A tyrosine on an exposed strand sits at the center of this site on a PaaI family thioesterase from Eubacteriales, touched by both the heavy chain (HC) and light chain (LC) of an antibody Fv. All structures and binding effects described here are computed, not measured.

Target: MQSKDKVRERMEDITKEIRNNKTVNMNSLLSPEPYGYDEDNLSAQIRFVRKDWERNERGEIHGGAISAMFDTAMGMTVLAYSDSEGVSTADLSVSFIRPFLGDSYIVKTEIIHLGRSLVRVRATAYDEGNGKALASATSNFVHVK

Starting antibody: VH: QVQLQHSGGGLEQPGGSLRISCAASGFTVEDNDMSWVRQAPGKGLQWVSTIKFFFGVKHYADSVRGRFTVSRDTSKNMVYLQMNSLRVEDTALYYCVKRRGGSEFWGQGTLVTVSS VL: DIQMTQSPATLSVSPGETVTLSCRASQSVNNKLAWYRHKAGQAPMILVSGASNRQSGAPARFSGSGYGTEFTLTITSLQSEDFAVYYCLQRYGLSSTFGQGTKVEVK

The two are predicted to dock like this:
Amino acid sequence: MQSKDKVRERMEDITKEIRNNKTVNMNSLLSPEPYGYDEDNLSAQIRFVRKDWERNERGEIHGGAISAMFDTAMGMTVLAYSDSEGVSTADLSVSFIRPFLGDSYIVKTEIIHLGRSLVRVRATAYDEGNGKALASATSNFVHVK
Amino acid sequence: QVQLQHSGGGLEQPGGSLRISCAASGFTVEDNDMSWVRQAPGKGLQWVSTIKFFFGVKHYADSVRGRFTVSRDTSKNMVYLQMNSLRVEDTALYYCVKRRGGSEFWGQGTLVTVSS
Amino acid sequence: DIQMTQSPATLSVSPGETVTLSCRASQSVNNKLAWYRHKAGQAPMILVSGASNRQSGAPARFSGSGYGTEFTLTITSLQSEDFAVYYCLQRYGLSSTFGQGTKVEVK
């Protein structure tokens, strides 16, 4: 007897929709990859491969692109753990700790409060190669009908 | 130098349980993605499970999800595959695979036979 | 799981020929595609990762290409050790999937 994991199915559906989307938009340019999830902690891990368009003049990932990675990863997490068909970002606060110089990054998300109207999420971005924390973020999301 | 030593293979009955192991030397298991890949007699390769370097995230093939559990023991530098509710189709040679970046190393494999 | 389909199933060729093997994914896997050579009685050997990155120890006659759903492995000037079974493997997302294999055999 097997049971299927609803969070796994929703993460796969979300990423399949992004991969199948031929339109150039933020999500298709960021190209998030599902990396893992932990239902007990309302957590997900989303992988981002470094893209050339994301660089600032020093060759580091631009703070705006990092903020977009957080927004996408946390939004995907809310969609995976809720019955919502859509979410909107109400706020996003990002703290940059170290420059993003690696080839890929893991954003580890955790839902702090899963409400009927409001979902609060925390996240940390790590360098995939060395495991160091590079930035952190907090955000509130609202459900879109 | 990298080495992977297999143990724990053998014969089991359908519905039974078995744990197979992979002892690593020359690298640290928690710094690598560690995978199990199997090949049934006369069949192709089948990926079974991976425990990722990053926070020990675990992935499973659909055919084994809910029945198999991958784990690692950092103090012994070991990777395990706990196989429960065994089926005849789980009969295969099981490889332990180390991967970091583009680099890979395969063990010699251990045979698991499930028959009544 | 994402399905991987390899073609042809069997390829009969002479040493020295150039061959191309194909692998198709049921969904985009971006460039998360590897190729392996598997000789009987030996562990599989990775040849290419990231669709086109030839791996350490893989002979220069192997080259991979592709992105999304369509991938190829080309073997130029086929050598005696190249008569084996070849697999593609996708590593996108939460799972990995091997193709069913292509057997390359001597004509």

Antibody residues carry HC or LC and are numbered sequentially along each chain; all others belong to the target. Initially, CDR-H2 gathers around that tyrosine, Y35, while CDR-L1 and CDR-L3 reach from its strand to a helix bearing R8, K16 and R19. Each design adds one mutation to the incumbent, the best design so far, and is compared with it.

What does LC S28Q do in CDR-L1?

Prediction: Affinity decreases sharply. The serine rests against R19 and hydrogen-bonds to it through its own backbone. With glutamine, no reliable binding pose emerges, perhaps because a longer side chain crowds this close approach.

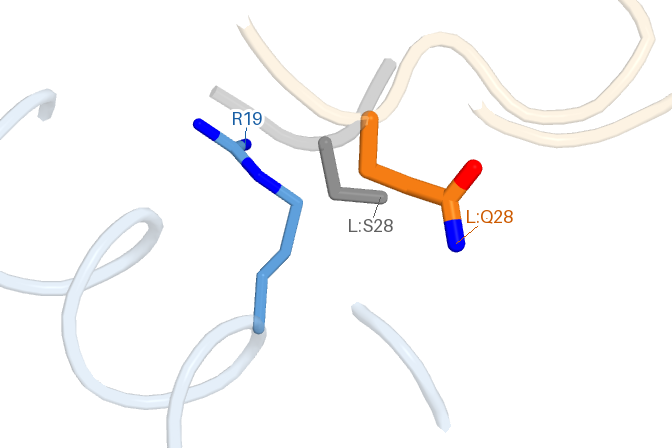
LC S28Q beside R19, with the old side chain gray, the new one orange and target residues blue. Each close-up shows one of several predicted models, with close polar atoms joined by dashes; the text follows the consensus of the predictions, so the two can differ.

How does HC H59K fare in CDR-H2?

Prediction: It is expected to bind worse. Histidine hydrogen-bonds to the Y35 backbone, whereas lysine only grazes that residue. Contacts also shift elsewhere, with R19 losing LC Q27 and LC Y92 but gaining LC N30, so the cost may not be purely local.

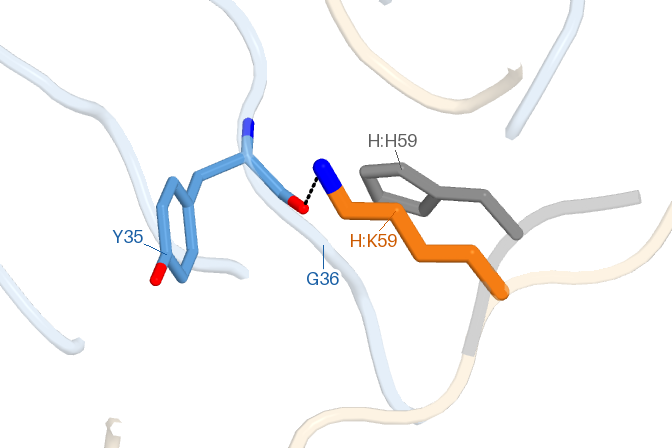
HC H59K with Y35 and G36.

What about an aromatic ring there, HC H59F?

Prediction: The mutation is computed to be strongly unfavorable. Phenylalanine cannot make histidine's hydrogen bond, and its larger ring may fit poorly against the strand, though the modelled complex is too uncertain to tell.

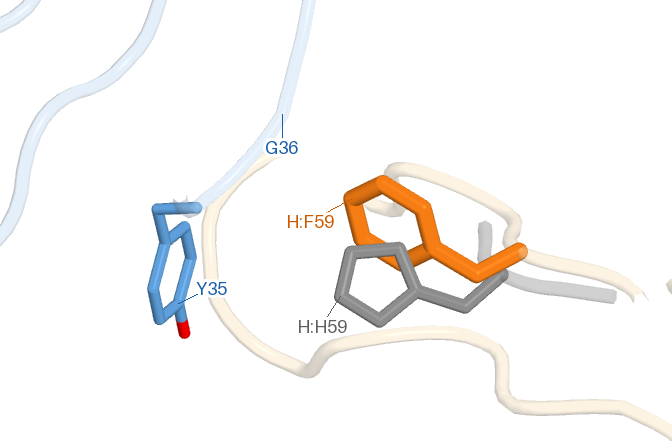
HC H59F overlaid on the incumbent's pose, near Y35 and G36.

What happens with HC V57D in the same loop?

Prediction: Modelled binding is greatly reduced. Valine lies against Y35, while the aspartate variant finds no convincing placement. A negative charge may be costly to shield from water here, particularly with D38 nearby.

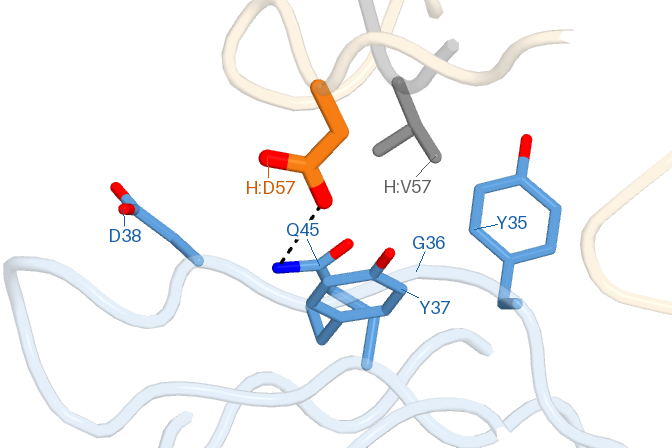
HC V57D with Y35, G36, Y37, D38 and Q45.

Does LC Q27W in CDR-L1 change binding?

Prediction: Computed binding is essentially unchanged, and the incumbent stays. Tryptophan keeps glutamine's contact with K16 and trades its hydrogen bond to R19 for contact with N20. New hydrogen bonds from LC S28 and LC N30 may offset that loss.

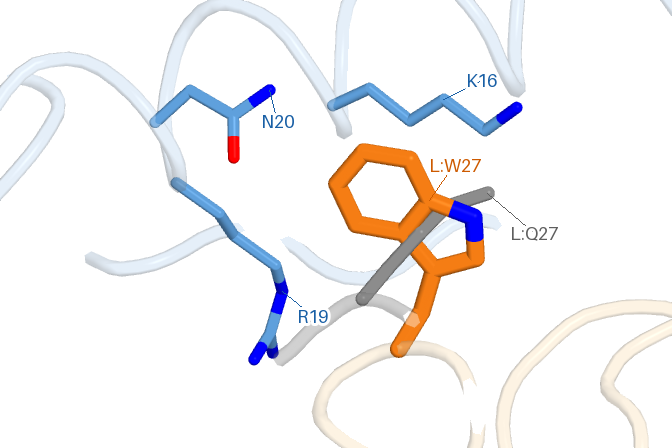
LC Q27W with K16, R19 and N20.

How does CDR-L3 respond to LC L94P?

Prediction: This design is expected to bind far worse. Leucine sits between R8 and E12 on the helix and P34 and Y35 on the strand. Proline leaves the pose in doubt, plausibly because it reaches less far and constrains the loop backbone.

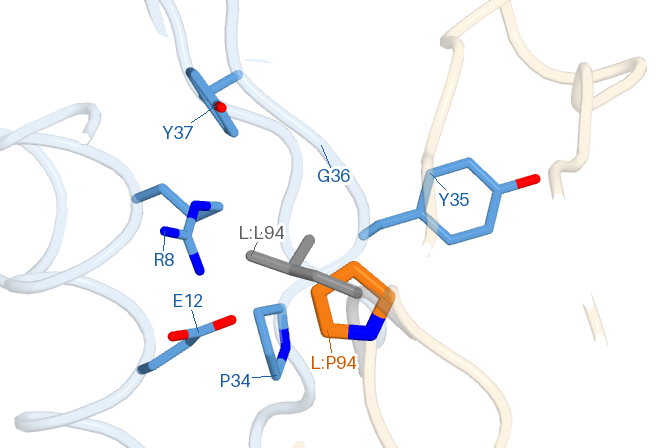
LC L94P overlaid on the incumbent's pose, among R8, E12, P34 and Y35.

What follows from an amide in CDR-H2, HC V57N?

Prediction: Computed affinity increases, making this the new incumbent. Asparagine exchanges valine's contact with Y35 for a hydrogen bond to Q45, while HC F54, HC F55 and LC L94 gain contacts. Since the similarly shaped aspartate fares badly, a neutral group able to donate a hydrogen bond seems to matter.

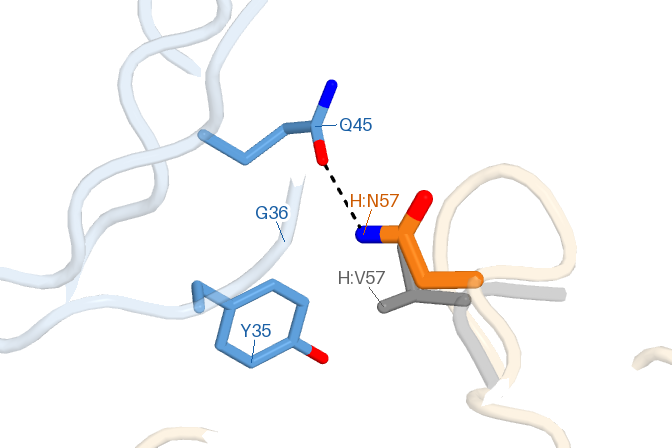
HC V57N with Y35, G36 and Q45.

With HC V57N in place, what does LC L94F do?

Prediction: The mutation is modelled to boost binding and is carried forward. Phenylalanine keeps all of leucine's partners and adds M11 and G36, suggesting that it better fills the space between helix and strand. Next door, the LC G93 backbone gains a hydrogen bond to E33.

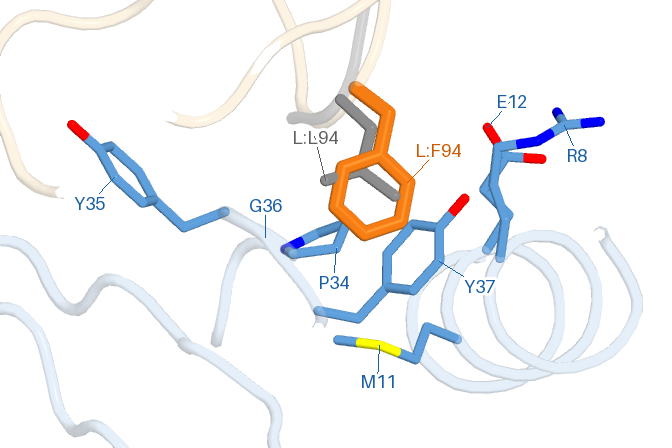
LC L94F among R8, M11, E12, P34, Y35, G36 and Y37.

What is the effect of the neighboring mutation LC G93K?

Prediction: Expected affinity falls steeply. Glycine bonds to E33 through its backbone, and the lysine variant has no dependable pose. Although acidic target residues are close, the loop may need glycine's small size or backbone freedom.

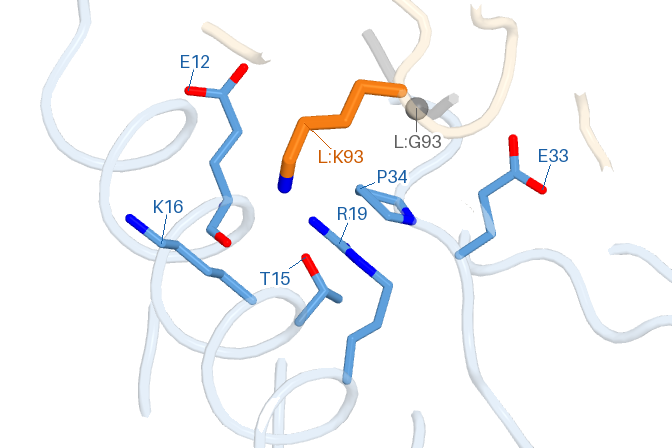
LC G93K overlaid on the incumbent's pose, near E12, K16, R19 and E33.

And a shorter side chain, LC G93T?

Prediction: This too is computed to be highly unfavorable, with no trustworthy complex. Threonine branches close to the backbone and may disturb the loop shape that lets glycine reach E33.

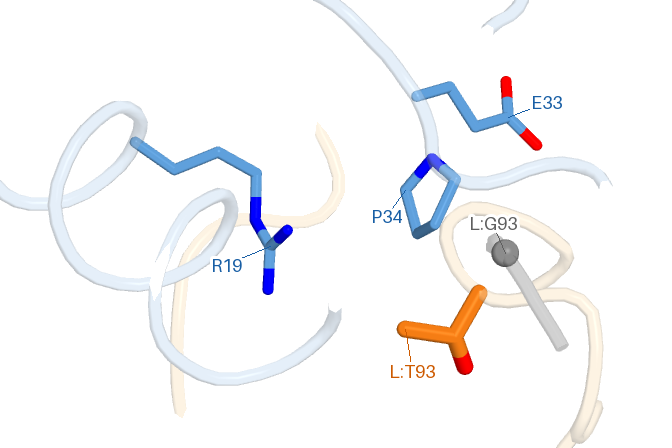
LC G93T overlaid on the incumbent's pose, near R19, E33 and P34.

Back in CDR-L1, how does LC N30H compare?

Prediction: It is expected to diminish binding. Asparagine hydrogen-bonds to S31, whereas histidine simply leans against it. The ring probably cannot place its polar atoms where the amide does.

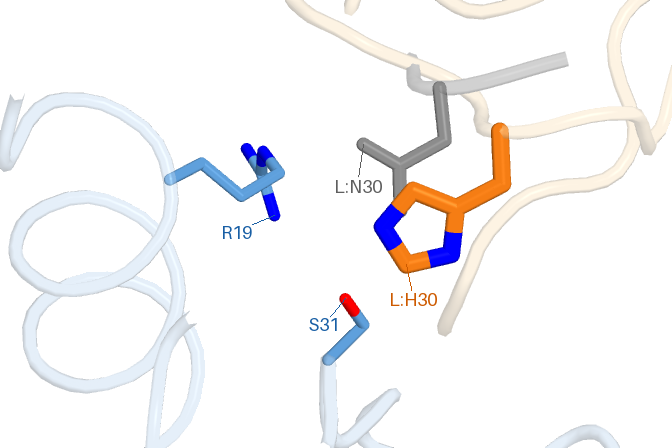
LC N30H with R19 and S31.

What comes of HC F53R in CDR-H2?

Prediction: Modelled binding is improved, and this design becomes the incumbent. Phenylalanine hardly reaches E128, but arginine hydrogen-bonds to its backbone, apparently outweighing a lost contact between HC F55 and I106. A positive charge may also suit this acidic spot, although no salt bridge appears.

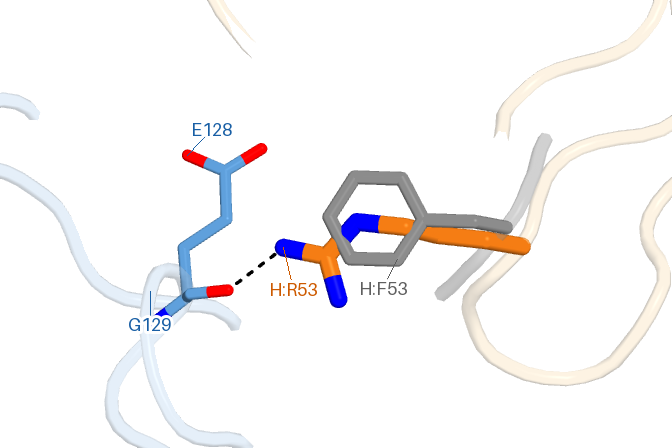
HC F53R with E128 and G129.

How does arginine fare in CDR-L3, as LC G93R?

Prediction: The design is computed to bind much worse. Arginine touches E12, but the backbone bond to E33 disappears. HC H59 also loses Y35, HC R65 loses R8 and LC Q27 loses K16, suggesting that making room for a side chain shifts both chains.

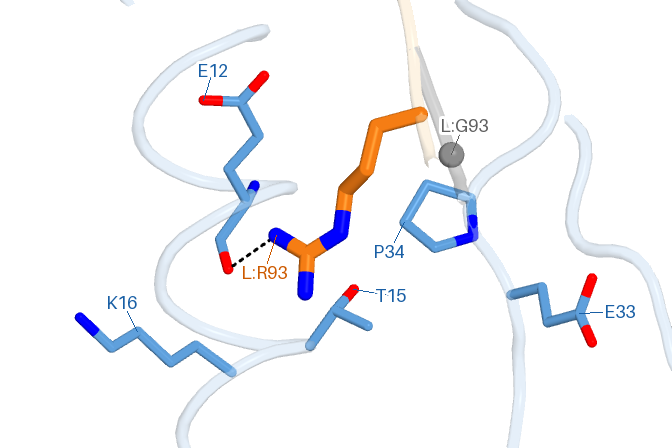
LC G93R with E12, T15, K16, E33 and P34.

What does the aliphatic mutation HC H59I do?

Prediction: Expected affinity stays about level, so the incumbent remains. Isoleucine makes no lasting target contact, but HC K52 takes over hydrogen bonding to the Y35 backbone. That compensation may explain why isoleucine is tolerated where lysine and phenylalanine are not.

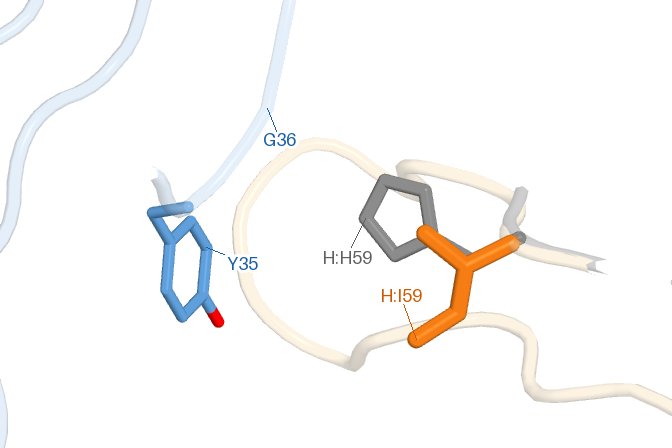
HC H59I with Y35 and G36.

The best design combines HC F53R, HC V57N and LC L94F. It has a confidently modelled interface and is predicted to bind far better than the starting antibody.

Final antibody: VH: QVQLQHSGGGLEQPGGSLRISCAASGFTVEDNDMSWVRQAPGKGLQWVSTIKRFFGNKHYADSVRGRFTVSRDTSKNMVYLQMNSLRVEDTALYYCVKRRGGSEFWGQGTLVTVSS VL: DIQMTQSPATLSVSPGETVTLSCRASQSVNNKLAWYRHKAGQAPMILVSGASNRQSGAPARFSGSGYGTEFTLTITSLQSEDFAVYYCLQRYGFSSTFGQGTKVEVK

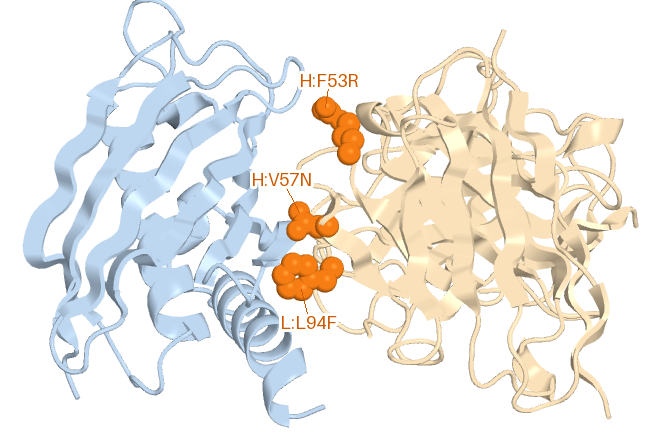
The final complex, with the target pale blue, the antibody pale orange and the mutated side chains as orange spheres.

Against this target, the predictions favor aromatic packing around Y35, bordered by hydrogen bonds. They prefer phenylalanine at LC 94 between helix and strand, a neutral amide at HC 57 for Q45, and a long hydrogen-bond donor at HC 53 for the E128 backbone. HC F54 and HC F55 supply further packing, as does LC Y92, and LC K32 forms a salt bridge with E33, though no mutation tests these.

The predictions also favor keeping glycine at LC 93, serine at LC 28, asparagine at LC 30 and a hydrogen-bond partner for the Y35 backbone, while LC 27 tolerates a large ring. They argue against a side chain at LC 93, proline at LC 94, a negative charge at HC 57, and lysine or phenylalanine at HC 59.